# A nanobody against the strands and loops of RsfS

The surface this nanobody covers is a patch of β-strands bordered by loops and helices, where aromatic and aliphatic side chains lie among acidic ones. It belongs to RsfS, the bacterial ribosomal silencing factor. All structures and binding outcomes here are computational predictions, not experimental measurements.

The target: MNLTLRDTLAVIAEAVSDKKGTEPVFLDLRGVVDYLDVICITSGETSLQNRAVADRVVERLKNCDIIPLSLQGYEDGSWILLDYGAFVVHVMLPELRSFYRLEELWSEGRLITV

The starting binder: QVQLQESGGGLVQAGGSLRLSCKASGIISSDYVMTWYRQAPGKERELVALIMITGRKNTVDSVKGRFTISRDNVQNTVYLEMNNLKPEDTAVYYCNALRLENLAEYWGQGTQVTVSS

Predicted structure:
Amino acid sequence: MNLTLRDTLAVIAEAVSDKKGTEPVFLDLRGVVDYLDVICITSGETSLQNRAVADRVVERLKNCDIIPLSLQGYEDGSWILLDYGAFVVHVMLPELRSFYRLEELWSEGRLITV
Amino acid sequence: QVQLQESGGGLVQAGGSLRLSCKASGIISSDYVMTWYRQAPGKERELVALIMITGRKNTVDSVKGRFTISRDNVQNTVYLEMNNLKPEDTAVYYCNALRLENLAEYWGQGTQVTVSS
Repeated sequence: MNLTLRDTLAVIAEAVSDKKGTEPVFLDLRGVVDYLDVICITSGETSLQNRAVADRVVERLKNCDIIPLSLQGYEDGSWILLDYGAFVVHVMLPELRSFYRLEELWSEGRLITV
Repeated sequence: QVQLQESGGGLVQAGGSLRLSCKASGIISSDYVMTWYRQAPGKERELVALIMITGRKNTVDSVKGRFTISRDNVQNTVYLEMNNLKPEDTAVYYCNALRLENLAEYWGQGTQVTVSS
């Protein structure tokens, strides 16, 4: 089954919500950079919650035949990176999210409402 | 023993260029999120650029188009290429390494960049 980008982001948004991930942000980088279409950034209040959010995202996308290219930071859980190639998902504790300010680094992106 | 050693700073006239290096030892820099920060006198340390473990990289808006971060895995070194320098770029520039798997974090000692008008 071929999902559109918007359908894929909706799956991610639902998975994040299922595990109570907070402040999800989707930035559309198409037309801004050539190497990445979308960045998703969300938070959990604990490493355990971050792992739960990441697990659900992986599970729900796997049900759509979408498999990550790499998964980093899962064991610690404070900052988990799911790299799907065309899009990436960051699941971060709030303090790390505030410190690294990824949304500001890619502020050229267009905010997507999902 | 982990060390990050910055070099390449100095005095340059506005419009000029510098290339900063961050040589890592005791770690493999490609296993870390590598970040450049800067701190001007009396100001907070601010993020300038980062390169992720995946190789994805970016810079903050104030230096976009002028600064480029890169990594040489053979030399175990991260670079910050700074072009069209402005006096407001004057700061001590710091290299930072963060390993997502255990949050091990290391800082370099900093290198001074001074841009004269």

Numbering is sequential along each chain, not by an antibody scheme. Edits are always to the binder, and each mutant is built on the running best and compared with it.

## Along CDR2

The starting binder has no reliable pose, so K57 in CDR2 has no known partners. What does K57→S do?

The modelled interaction gets stronger, and this mutant becomes the running best. A pose emerges in which the backbone of S57 hydrogen-bonds to target Y35. That bond needs no side chain, so the gain may come from removing the long lysine.

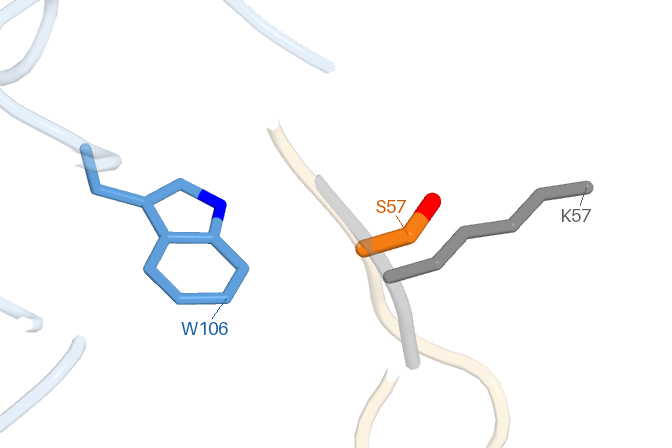
K57→S near target W106, with the old side chain gray, the new one orange and the target blue. The close-ups each come from a single predicted structure, whose polar contacts are dashed; the text follows the consensus of the predictions, so the two can differ.

Next door, N58 rests against target L105 and W106 and hydrogen-bonds to the L105 backbone. How does N58→I fare?

It is a far poorer predicted binder, with no dependable pose. Isoleucine cannot make the bond, and its branched shape probably fits badly so near the target's backbone.

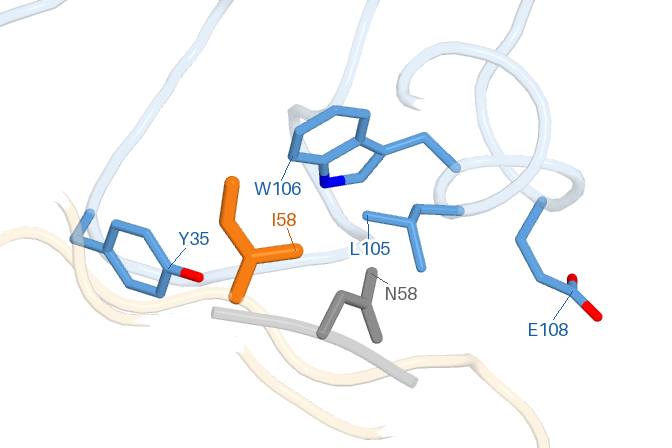
N58→I beside target Y35, L105, W106 and E108.

I53 in CDR2 touches target Q72, N58 holds target L105 and W106, and N102 in CDR3 grazes target D76. What follows from combining I53→Y, N58→Y and N102→K?

The combination is computed to be highly unfavorable, and the binder cannot be placed reliably. Two new rings may crowd CDR2, but no single edit can be blamed.

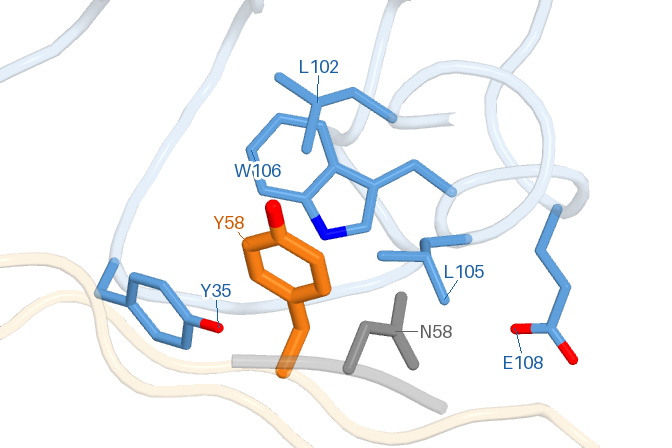
N58→Y among target Y35, L102, L105 and W106.

What if N58→L replaces the asparagine at target L105 and W106, while L103→E replaces a CDR3 leucine lying against target D76 and S78?

The mutant is predicted to bind much more weakly, and its pose is uncertain. Leucine offers bulk without a hydrogen bond, and glutamate brings a negative charge toward target D76. Either could contribute.

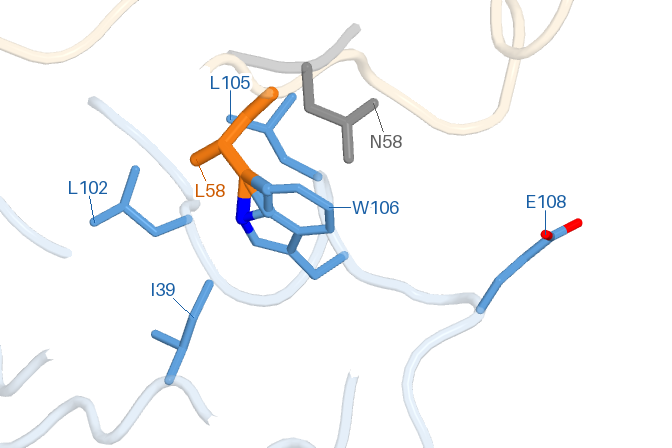
N58→L among target I39, L102, L105 and W106.

I53 leans on target Q72. What happens with I53→P?

The modelled interaction gets much stronger, and P53 joins the running best. Proline keeps the Q72 contact, and the gains appear elsewhere: binder M52 meets target H90, T54 hydrogen-bonds to target D83, and the S30 backbone bonds to target Q72. N58 stops packing against target L105. Proline restricts the backbone, so it may hold CDR2 in a shape that suits these strands.

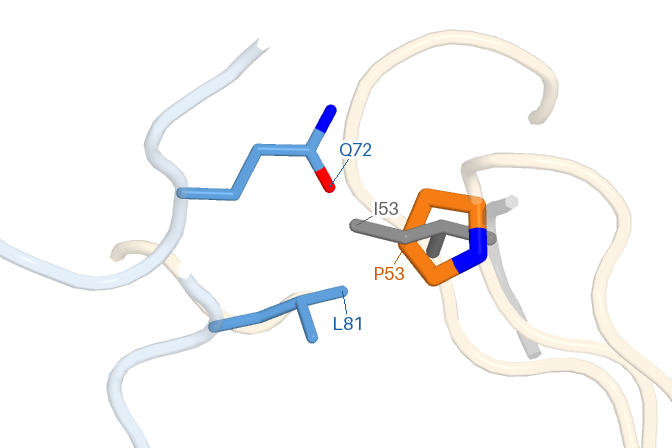
I53→P beside target Q72 and L81.

R56 in CDR2 forms a salt bridge with target D83, bonds to the backbones of target Y35 and G85, and touches target L36 and V88. What is the effect of R56→L?

This mutant is expected to be a weaker binder. L56 finds target Y35, L36, I39 and W106, framework L47 shifts from target L105 to Y100, and N58 regains its packing on L105. However, binder M52 loses target H90, and T54 loses its bond to target D83. In this setting, the hydrophobic contacts apparently do not repay the lost polar ones.

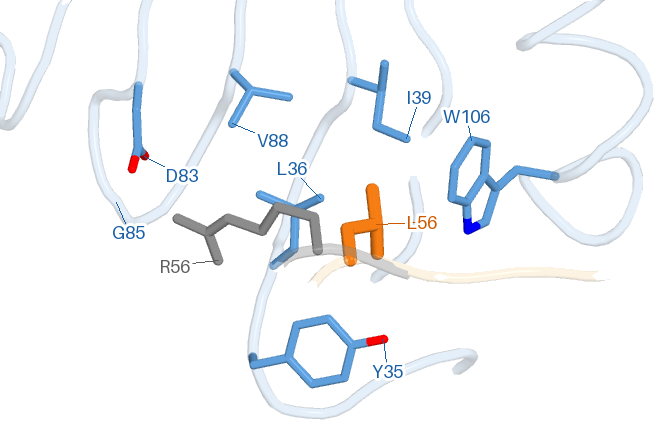
R56→L among target Y35, L36, I39, D83 and W106.

S57 bonds to target Y35 through its backbone. Does S57→L matter?

It is computed to be strongly unfavorable. The backbone bond survives, so the contacts do not explain the drop. Serine's advantage over both lysine and leucine suggests a preference for a small side chain.

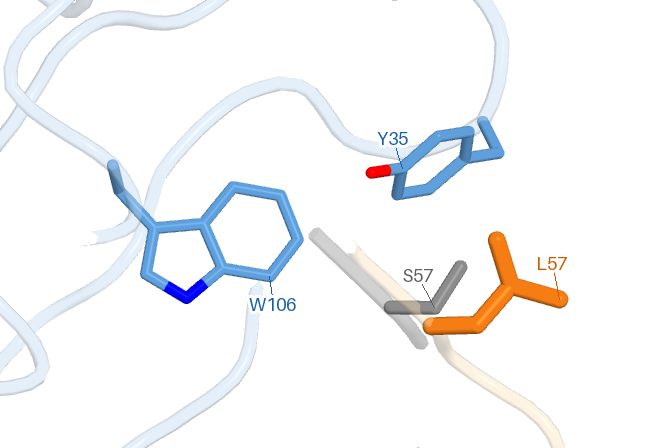
S57→L near target Y35 and W106.

## CDR3, CDR1 and the target strands

E101 in CDR3 rests on target G73 and bonds to the backbones of G73 and E75, close to the negative charge of E75. What comes of reversing its charge with E101→R?

The modelled interaction gets far weaker, and the binder adopts a different pose. R101 now forms a salt bridge with target D83 and bonds to the backbones of target Y35 and G85, the partners of R56 in the running best. On an acidic surface, a new arginine may favor a competing arrangement instead of easing a local repulsion.

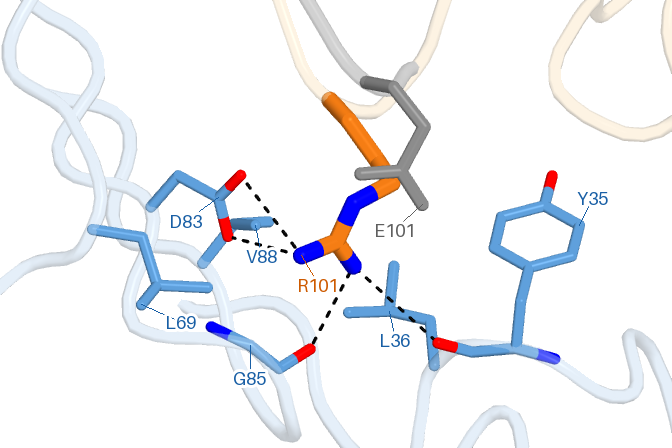
E101→R near target Y35, D83 and G85, with the old binder laid onto the new pose.

The backbone of S30 in CDR1 bonds to target Q72, and L100 in CDR3 lies against target W79. How do S30→N and L100→Y do together?

They give a much poorer predicted binder with no settled pose. Tyrosine may be too large beside W79, though the edit at 30 could also be responsible.

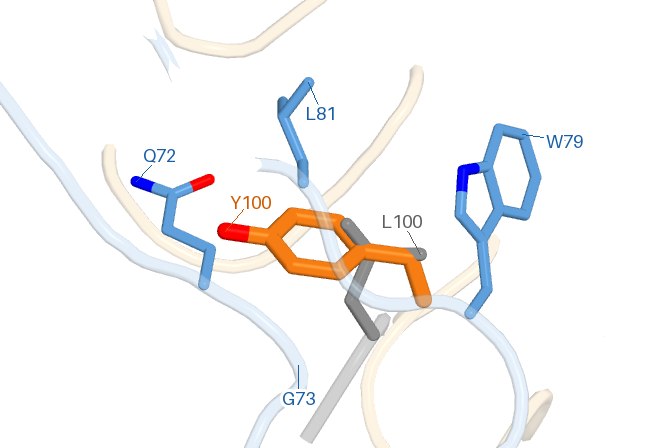
L100→Y laid onto the earlier pose, near target Q72, G73, W79 and L81.

V33 in CDR1 also touches target W79. What does an aromatic ring do here, with V33→F?

Predicted binding is far weaker, and no reliable pose remains. Valine probably fills the available space already, leaving little room for phenylalanine.

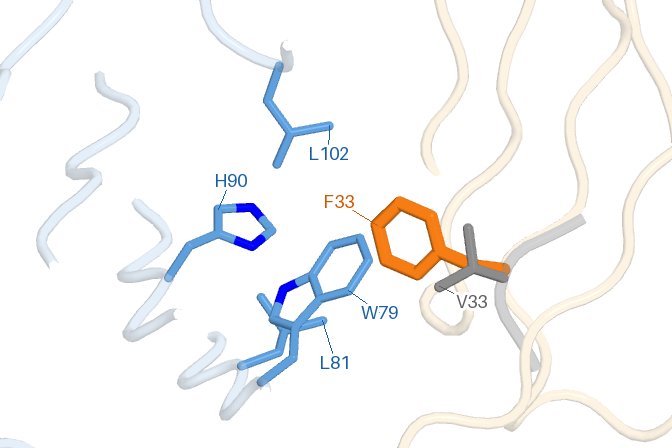
V33→F facing target W79, L81, H90 and L102.

## The CDR2 and CDR3 flanks

R56 holds target D83 and the backbones of Y35 and G85, while N58 bonds to target L105 and touches W106. What do R56→V and N58→D bring?

The pair is computed to be very unfavorable, leaving the pose undefined. Removing a positive charge and adding a negative one plausibly suits this acidic surface poorly, although the two effects cannot be separated.

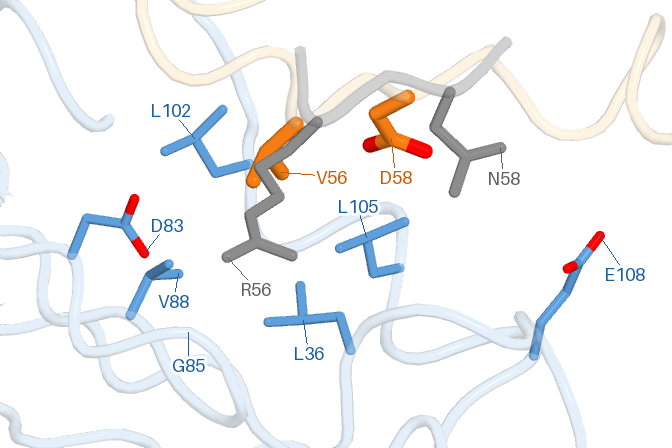
R56→V and N58→D near target L36, D83, L105 and E108.

Consider R56→L at the salt bridge to target D83, E101→F at the bonds to target G73 and E75, and L103→M against target D76, S78 and L96. How does this mutant compare?

It is predicted to bind more weakly. L56 again reaches target Y35, L36, I39 and W106, F101 lies on target E75, and M103 keeps the leucine's partners. The polar bonds of R56 and E101 are gone, as are those of binder T54 and S57, and L47 leaves target L105. These losses probably outweigh the new packing.

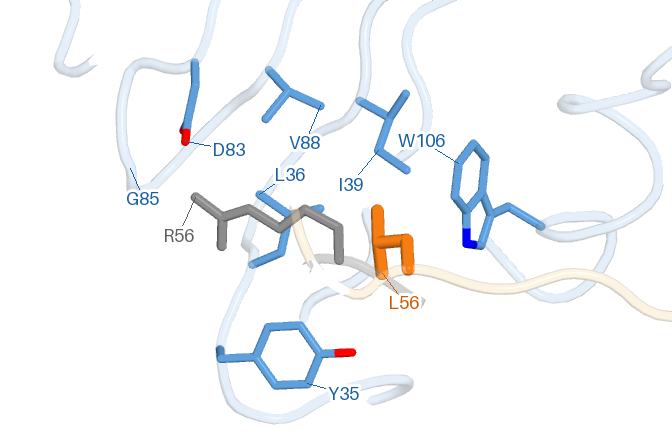
R56→L with target Y35, L36, I39, D83 and W106 around it.

N58 still bonds to the target L105 backbone and rests on W106. What does N58→Y do alone?

A much weaker binder is expected. The ring lies against target I39, L105 and W106, while binder M52 and R56 add packing on target L81 and D83, respectively. But the hydrogen bond disappears, binder L50 loses target L105, and framework K64 loses target E108. The ring may wedge this edge of the interface apart.

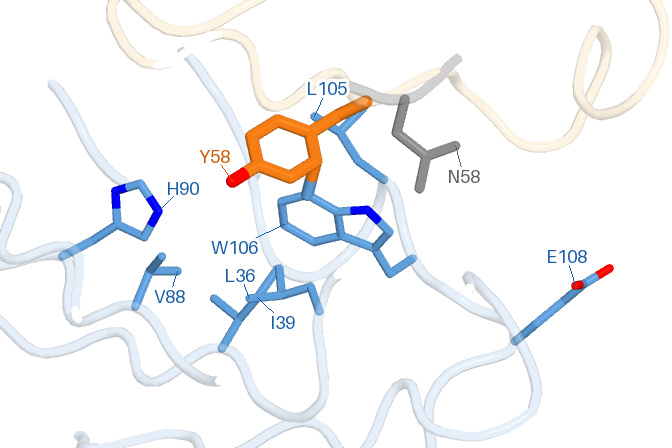
N58→Y among target I39, L105, W106 and E108.

T59 in CDR2 brushes target L105. In CDR3, L98 touches target W79 and Y100, and L103 touches target D76, S78 and L96. What results from T59→A, L98→K and L103→I?

The modelled interaction gets much weaker. A59 still brushes L105, but K98 loses W79, I103 only grazes D76, and binder E101 loses its bond to target E75. Thinner CDR3 packing is a likely cause, though no edit is isolated.

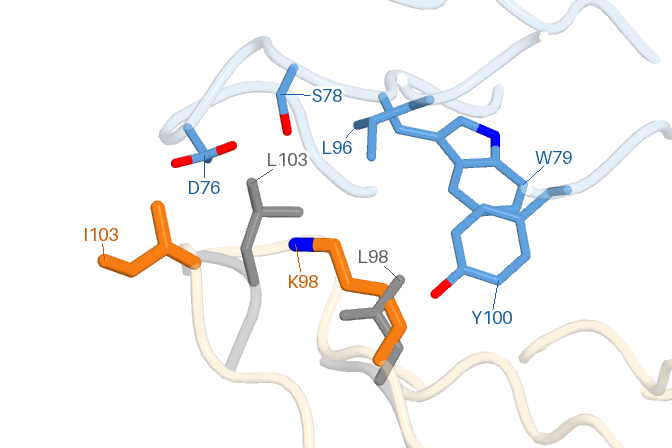
L98→K and L103→I near target D76, W79, L96 and Y100.

E101 bonds to target G73 and E75, and L103 covers target D76, S78 and L96. How do E101→D and L103→M fare?

The mutant is predicted to bind more tightly, and both edits enter the running best. D101 keeps only the G73 bond and remains near the charge of E75. M103 retains all three partners, and binder L50 gains target W106. A shorter acid and a flexible methionine may let the binder settle better, but the contacts do not single out either.

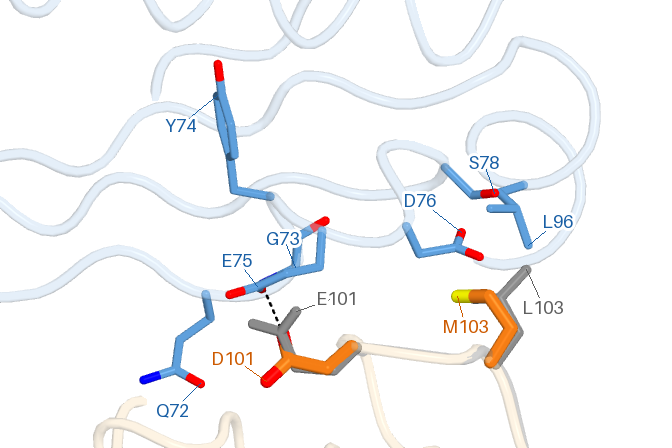
E101→D and L103→M beside target G73, E75, D76, S78 and L96.

## Around target W79 and W106

S30 now only grazes target Q72, N58 holds target L105 and W106, and L100 sits on target W79. What do S30→T, N58→S and L100→A do?

They make a far poorer predicted binder that cannot be placed with confidence. Alanine probably gives up packing on W79, and serine may not reach the L105 backbone, but their shares are unknown.

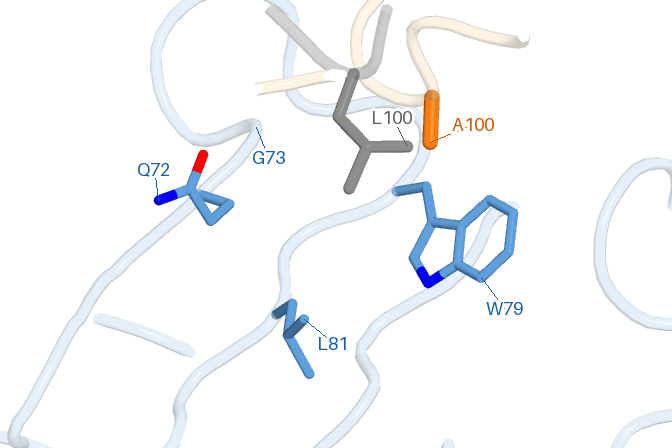
L100→A laid onto the earlier pose, near target Q72, G73, W79 and L81.

S29 in CDR1 has no steady partner, R56 pairs with target D83, and N58 bonds to target L105. What happens with S29→V, R56→L and N58→G?

The set is computed to be favorable and becomes the running best. V29 makes no steady contact, and G58 only brushes target L105 and W106, but L56 nestles among target L29, Y35, L36, I39 and W106. Binder M52 and the S57 backbone gain target W106, and the backbone of framework D61 bonds to target E104. Binder D101 is no longer near the charge of target E75, while L50 loses target W106 and T54 loses its bond to target D83.

R56→L alone is computed to be unfavorable in an earlier mutant, so context seems to matter. Glycine may let CDR2 sit closer and seat the leucine, although no mutant isolates that effect.

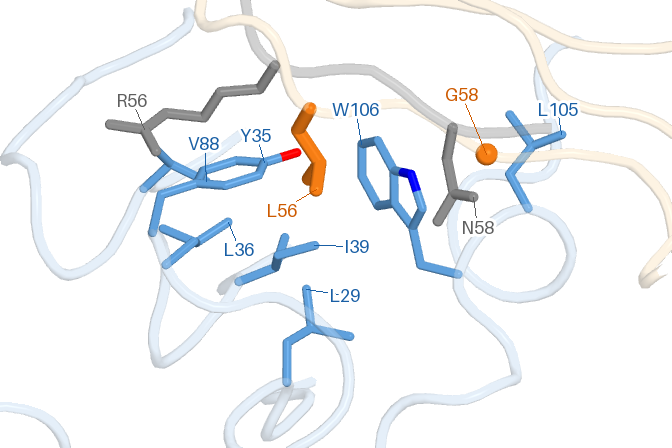
R56→L and N58→G among target L29, Y35, L36, I39, L105 and W106.

G58 lightly touches target L105 and W106, and L100 now lies against target Q72, W79 and L81. Where do G58→T and L100→Y lead?

The mutant is predicted to bind far more weakly and has no trustworthy pose. A branched residue at 58 and a ring at 100 could each crowd the interface, consistent with earlier mutants at both positions.

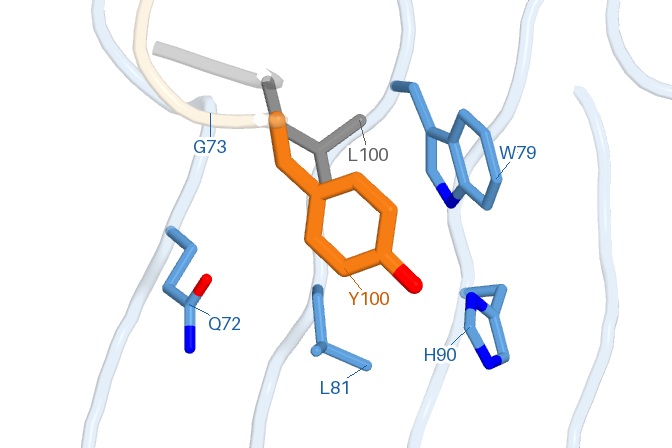
L100→Y beside target Q72, G73, W79, L81 and H90.

## The whole interface

The best design overall carries S29→V, I53→P, R56→L, K57→S, N58→G, E101→D and L103→M. It is a far better predicted binder than the start, with a confidently modelled interface.

Its sequence: QVQLQESGGGLVQAGGSLRLSCKASGIIVSDYVMTWYRQAPGKERELVALIMPTGLSGTVDSVKGRFTISRDNVQNTVYLEMNNLKPEDTAVYYCNALRLDNMAEYWGQGTQVTVSS

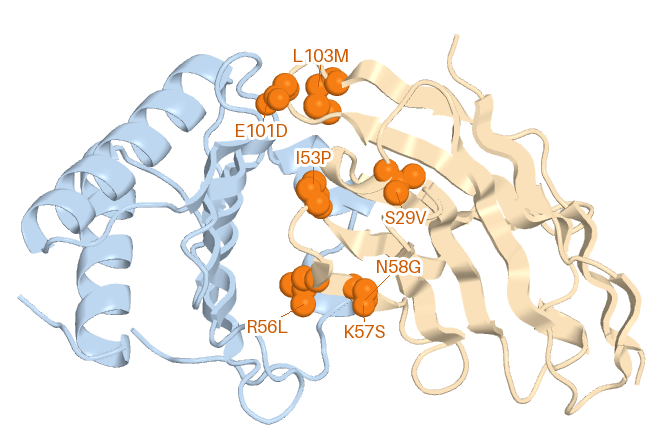
The final complex, with the target pale blue, the binder pale orange and side chains that differ from the start as orange spheres.

The predictions favor moderately sized hydrophobic side chains around target W79, supplied by binder V33, M52, L98 and L100. Binder Y37, L47 and L50 extend this cover over target F99, Y100 and L105, while T59, D61 and K64 add hydrogen bonds around target E104 and L105.

In CDR2, they favor proline at 53 and a small serine at 57. Positions 56 and 58 are best considered together: arginine with asparagine supplies polar bonds, while the best design uses leucine with glycine and packs against target L36, I39 and W106. In CDR3, they favor a short acid at 101 bonding to the target G73 backbone, together with methionine at 103 against target D76 and L96.

The predictions argue against aromatic rings at binder 33 and 100, long side chains at 57, bulky or branched ones at 58, and arginine at 101. They also disfavor alanine at 100 and lysine at 98, although all evidence at those two positions comes from combined edits.